Engineer: The target is a 2Fe-2S iron-sulfur cluster-binding protein from Enterobacteriaceae, possibly one domain of it: NDPSLRHKVIFAKSGREEIWTTDKGTLLNFGEKLGVKMPSGCRVGQCGSCSTKVIAGNVQHLNGVEPSDEGAWLTCQCIPAGDITIDA

The starting nanobody, numbered sequentially, is: QVQLVQSGGGLVQAGGSLRLSCAASVRLSHLIQVGWYRQAPGKQRELVADINSGGNTYYADSGKGRFTISRDNAKNTVYLQMNRLKPEDTAVYYCHALWYSDRLNSAWGQGTQVTVSS

A model of the two together, with the target as the first chain:
Amino acid sequence: NDPSLRHKVIFAKSGREEIWTTDKGTLLNFGEKLGVKMPSGCRVGQCGSCSTKVIAGNVQHLNGVEPSDEGAWLTCQCIPAGDITIDA
Amino acid sequence: QVQLVQSGGGLVQAGGSLRLSCAASVRLSHLIQVGWYRQAPGKQRELVADINSGGNTYYADSGKGRFTISRDNAKNTVYLQMNRLKPEDTAVYYCHALWYSDRLNSAWGQGTQVTVSS
Repeated sequence: NDPSLRHKVIFAKSGREEIWTTDKGTLLNFGEKLGVKMPSGCRVGQCGSCSTKVIAGNVQHLNGVEPSDEGAWLTCQCIPAGDITIDA
Repeated sequence: QVQLVQSGGGLVQAGGSLRLSCAASVRLSHLIQVGWYRQAPGKQRELVADINSGGNTYYADSGKGRFTISRDNAKNTVYLQMNRLKPEDTAVYYCHALWYSDRLNSAWGQGTQVTVSS
């Protein structure tokens, strides 16, 4: 890992702006540790319950998956690919 | 490539304890997050607990208060301590690791059977 990776994450619904680094884990775990309300379910990528819209920016999803038609991503399976804004 | 080798499962009576081990082929600091999942016959695989490289943990409700995830960086090993086991904890347990190397990558361990008898 590269612990120097740093990306700004804006949580639009909660009004939080925080810096993600690789030691924070997946986007889901990052948001939860901050106290942001994050949808979740199986956390293996099967149930879709952690689906969250990415309003701006990009994520790196496990297995190179592209975004859904509506720009939603499984936060349990991804990390920021740069600065992002998410609907959480 | 990251390889994960699991050990520590088996048969135990209800109320007992087991510790599962997941040894990584790389230093744990190279892994973004390591988790323990389980899958009982006929059910979806579900997360039990995970830990990121910064030491923060998450526990699913099914084992909260009974299970503890931890790391030993010197041994490149992540543990799941399972206490007060119940028959409904019977499943194959898998460790899973995420890491970044040009892209987000993952690997699963081989699986370890845990059987809790009443």

Analyst: All structures and binding changes here are computed predictions, not measurements.

Engineer: What does I32A do? In the nanobody's CDR1, I32 rests against target G25.

Analyst: It is predicted to diminish binding sharply, and no reliable pose emerges. Glycine leaves the target backbone exposed, and alanine is probably too short to cover it.

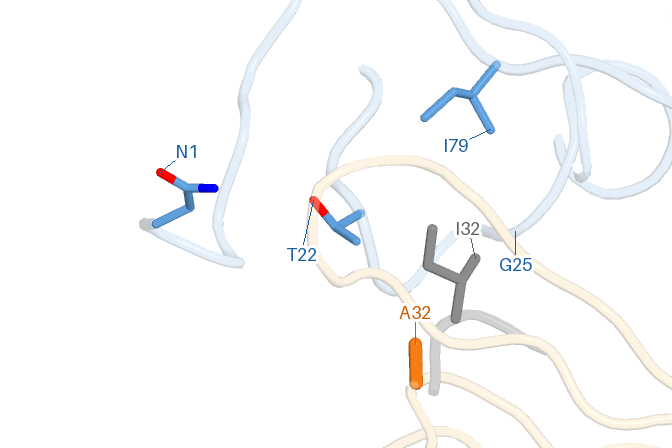
I32A near target N1, T22, G25 and I79, with the old side chain gray, the new one orange and target residues blue. Each close-up shows one of several predicted models, with close polar atoms joined by dashes; some don't hold up in repeat predictions, and the text doesn't count them.

Engineer: And Y100R, in CDR3? The tyrosine leans on target L5.

Analyst: That is predicted to be highly deleterious. Without a dependable pose the new contacts are unknown, but a charged group plausibly suits this nonpolar neighbor poorly.

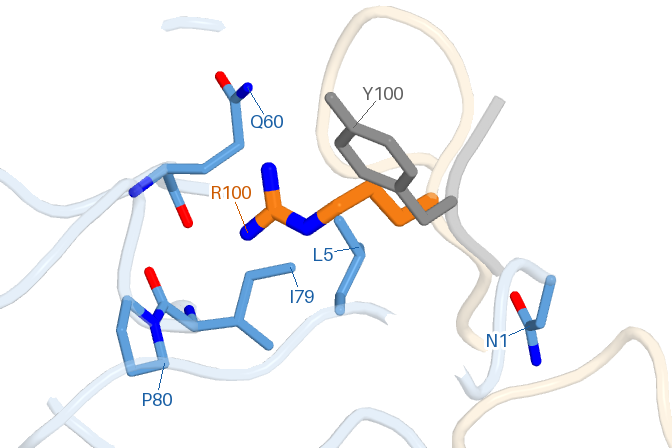
Y100R laid onto the earlier pose, near target L5, Q60 and I79.

Engineer: What about I32N+S53Y? I32 covers target G25, while S53 in CDR2 grazes target T22 and D23.

Analyst: The pair is predicted to be very harmful, leaving the placement uncertain. Asparagine may be too polar or tyrosine too bulky; their effects cannot be separated.

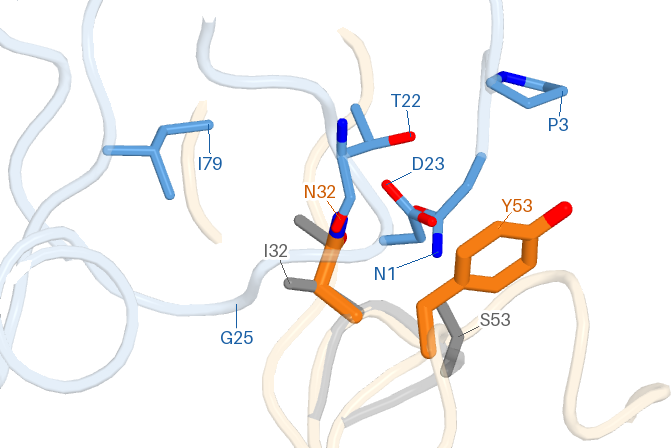
I32N+S53Y laid onto the earlier pose, near target T22, D23 and G25.

Engineer: How does R103Y+N105W fare? These CDR3 residues only brush target Q60 and L62, respectively.

Analyst: It is predicted to diminish binding. Y103 meets target G64 and W105 meets target N63. Nanobody L104 gains a backbone hydrogen bond with N63 but loses its packing against target Q60, so the rings may shift the loop unfavorably.

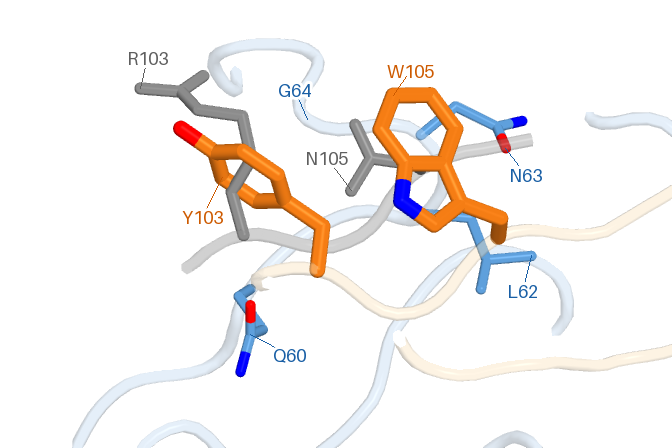
R103Y+N105W near target Q60, L62, N63 and G64.

Engineer: Consider G54Y+Y100S. G54 in CDR2 makes a backbone-to-backbone hydrogen bond with target D23, and Y100 lies against target L5.

Analyst: This variant is predicted to be strongly deleterious and yields no trustworthy pose. Replacing glycine could strain the turn, and serine offers little nonpolar surface. Either might be responsible.

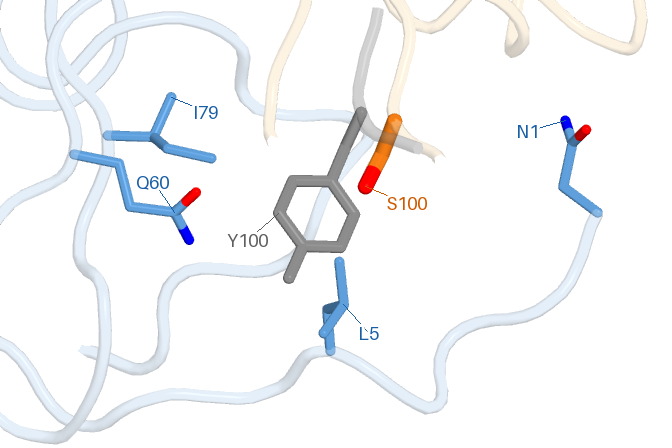
Y100S, from G54Y+Y100S, near target N1, L5, Q60 and I79.

Engineer: What about R103K, where arginine skims target Q60?

Analyst: It is predicted to be neutral. Lysine keeps the charge and the same faint contact, so the starting design remains the template, the best so far and the base for further substitutions.

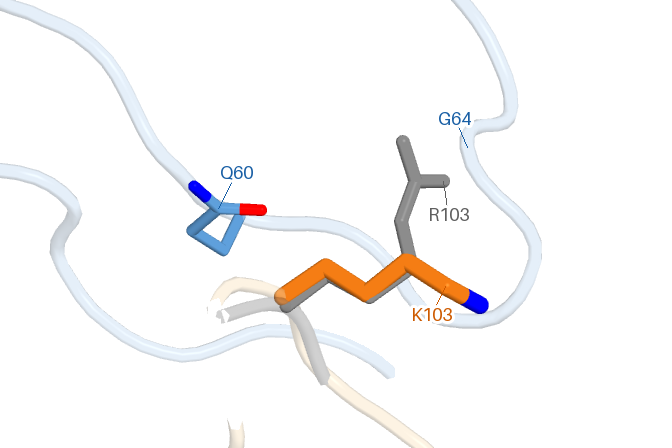
R103K near target Q60 and G64.

Engineer: Take N52V+S53G in CDR2. N52 sits against target D23 and K24, hydrogen-bonding to their backbone, and S53 grazes target T22 and D23.

Analyst: Together they are predicted to boost binding, and this becomes the template. V52 gives up those bonds but nestles against target K24, G25 and N29, while G53 just reaches D23. Nanobody L104 also gains a hydrogen bond from its backbone to target Q60. Valine's fit or glycine's flexibility could help, though neither is isolated.

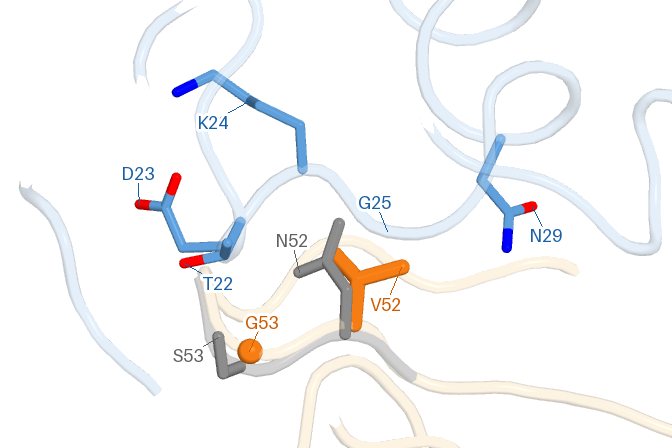
N52V+S53G near target T22, D23, K24, G25 and N29.

Engineer: And H30S in CDR1? The histidine hardly reaches target N1.

Analyst: It is predicted to be harmless, and the template stays. Serine has no stable contact. Nanobody I32 and L104 pick up packing against target I79 and C78, respectively, without evident benefit.

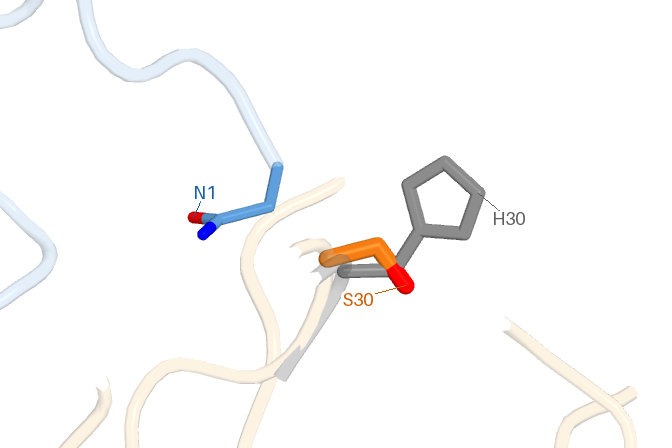
H30S near target N1.

Engineer: What happens with Y100L? In this template, the tyrosine contacts target L5 and Q60.

Analyst: The substitution is predicted to be beneficial and joins the template. L100 packs against target I79 and forms a backbone-to-backbone hydrogen bond with target N1. The position seems to favor nonpolar packing, and a compact leucine may settle in better than a ring.

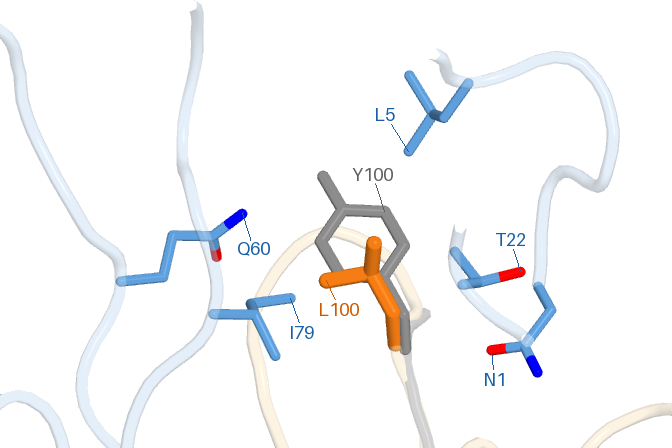
Y100L near target N1, L5, Q60 and I79.

Engineer: How about Y58D in CDR2, where tyrosine lies against target R43?

Analyst: It is predicted to be harmful. Aspartate forms a salt bridge with R43, but also approaches the negatively charged target E32, and nanobody Q33 loses its hydrogen bond to the target's T26 backbone. Losing the ring, perhaps compounded by repulsion, appears to outweigh the bridge.

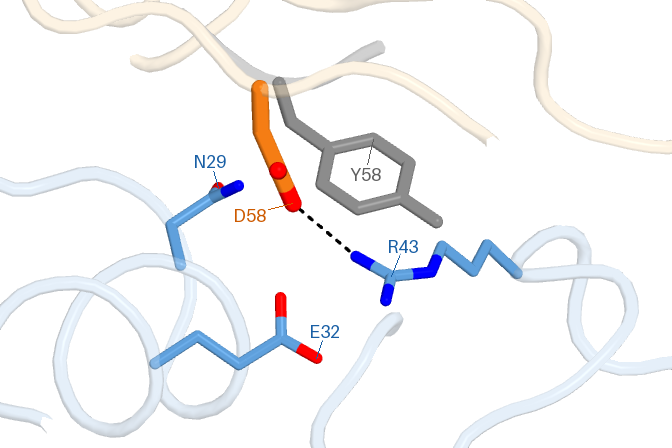
Y58D near target N29, E32 and R43.

Engineer: What does I32Y make of the isoleucine's place against target G25?

Analyst: It is predicted to diminish binding greatly. Tyrosine contacts target T22 and I79 instead, and nanobody L100 loses its bond with target N1. With smaller and larger replacements both faring badly, this site likely needs isoleucine's particular shape.

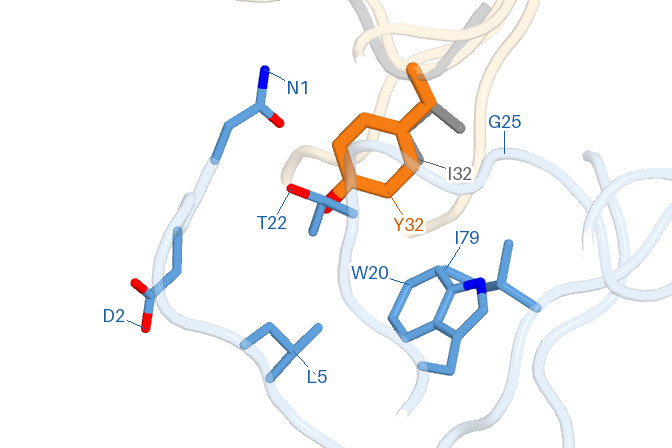
I32Y near target N1, T22, G25 and I79.

Engineer: And S106G? This CDR3 serine rests on target L62.

Analyst: That is predicted to be deleterious. Glycine only grazes target N63. Nanobody I32 gains packing against target T26, L62 and I79, but the Q33 and L100 bonds to target T26 and N1 disappear, as does framework Q44's packing against target Q46. A looser loop may let the interface slip.

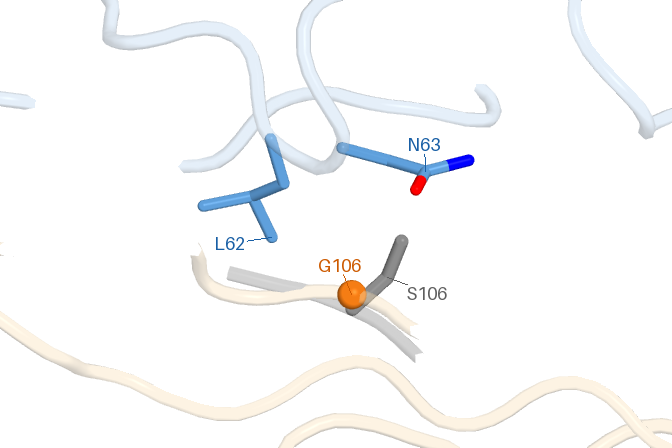
S106G near target L62 and N63.

Engineer: What about D102Y in CDR3? The aspartate has a glancing contact with target Q60.

Analyst: It is predicted to be neutral. Tyrosine stays equally peripheral, which probably explains why neither charge nor size matters much.

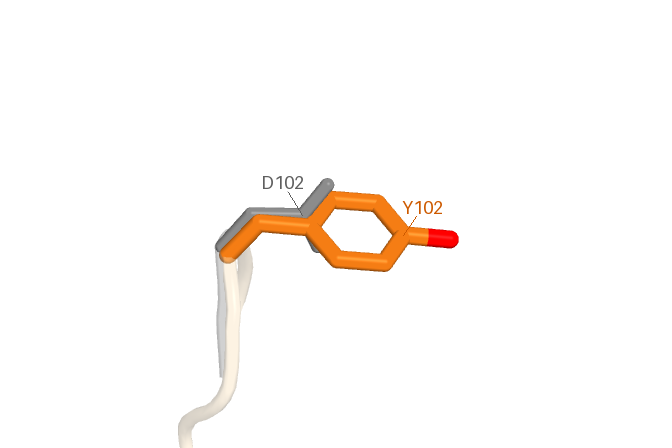
D102Y, with no target residue close enough to be drawn.

Engineer: Does H30S behave differently now that the template carries L100? Histidine still just brushes target N1.

Analyst: Again it is predicted to be harmless. Serine also brushes N1, suggesting that this side chain contributes little.

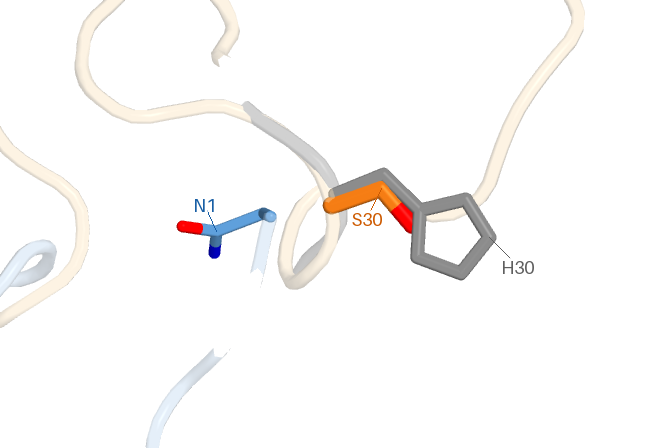
H30S near target N1.

Engineer: Consider N56K+D102Y. N56 in CDR2 lies alongside target K33, and D102 skims target Q60.

Analyst: The combination is predicted to leave binding about the same. Both contacts persist. Two neighboring lysines might repel, but their flexible chains can presumably keep the charges apart.

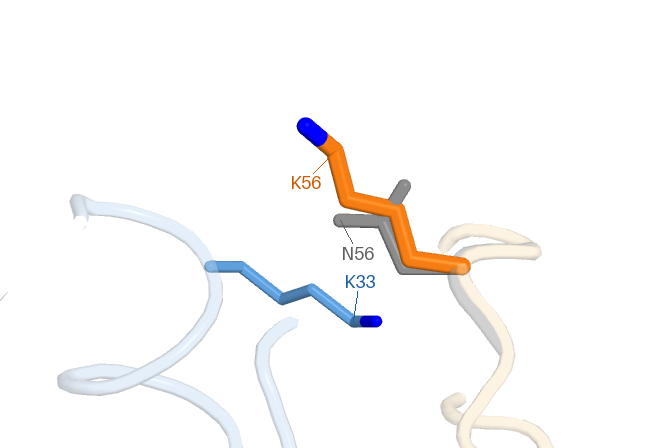
N56K, from N56K+D102Y, near target K33.

Engineer: And H30S+D102Y, replacing residues that graze target N1 and Q60, respectively?

Analyst: They are predicted to be neutral together, as they are separately. Both contacts stay marginal, and the template is unchanged.

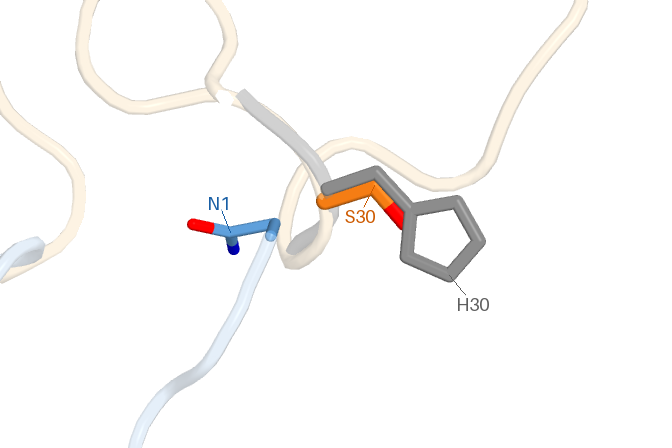
H30S, from H30S+D102Y, near target N1.

Engineer: What about V52G+N105L? V52 fits against target D23, K24, G25 and N29, while N105 hardly touches target L62.

Analyst: This is predicted to diminish binding. G52 only brushes D23, and L105 skims target L62 and N63. In the framework, L47 loses its backbone bond with target C42, and Q44 and W108 lose their packing against target Q46 and V44. Removing valine's bulk is a plausible cause, but leucine may share the blame.

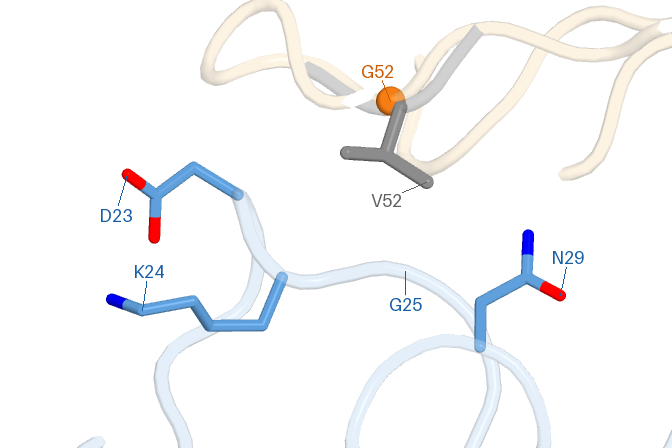
V52G, from V52G+N105L, near target D23, K24, G25 and N29.

Engineer: How does Y58G fare, replacing the ring that lies against target R43?

Analyst: It is predicted to be harmful. Glycine holds no steady contact. Nanobody Q33 loses its hydrogen bonds to target T26 and N29, and framework Y37 loses its bond to the R43 backbone. Alongside Y58D, this suggests that the ring steadies neighboring polar contacts.

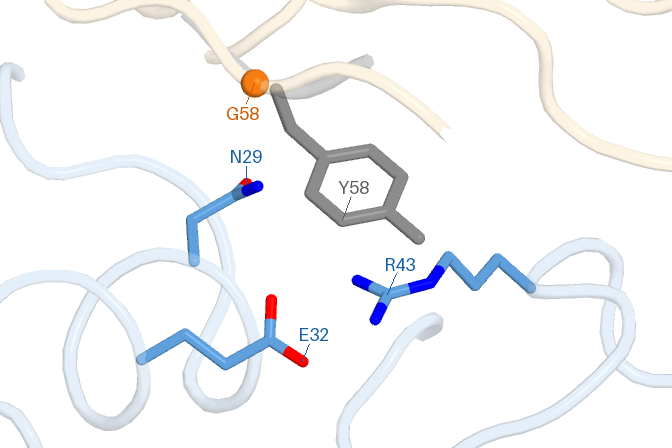
Y58G near target N29, E32 and R43.

Engineer: Which design comes out best overall?

Analyst: The template carrying N52V+S53G+Y100L. It is predicted to bind better than the start, with moderate confidence in the modelled interface. Its sequence is: QVQLVQSGGGLVQAGGSLRLSCAASVRLSHLIQVGWYRQAPGKQRELVADIVGGGNTYYADSGKGRFTISRDNAKNTVYLQMNRLKPEDTAVYYCHALWLSDRLNSAWGQGTQVTVSS

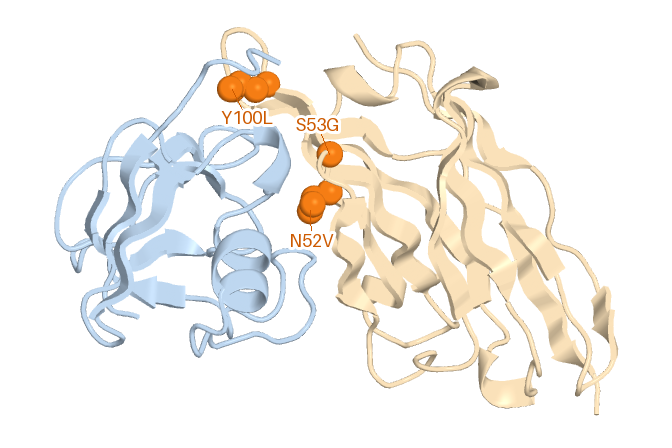
The final complex, with the target pale blue, the nanobody pale orange and side chains that differ from the start as orange spheres.

Engineer: So what does this target want from a binder?

Analyst: The predictions favor well-fitted nonpolar side chains: isoleucine at 32 against target G25, leucine at 100 against target I79, and valine at 52, accompanied by G53, against target D23 to G25 and N29. They also favor tyrosine at 58 beside target R43 and serine at 106 against target L62.

Other modelled contacts are never varied alone. Nanobody Q33 and D50 hydrogen-bond to target N29, G54 bonds to target D23, and L98 and L104 cover target L62. Framework Y37, Q44, L47 and W108 engage the target loop from C42 to Q46.

Nanobody positions 30, 56, 102 and 103 tolerate conservative or peripheral changes such as H30S, N56K, D102Y and R103K, without predicted gain. The predictions argue against shrinking or enlarging I32, placing arginine at 100, trading the Y58 ring for a salt bridge, putting glycine at 58 or 106, and adding rings at 103 and 105 together.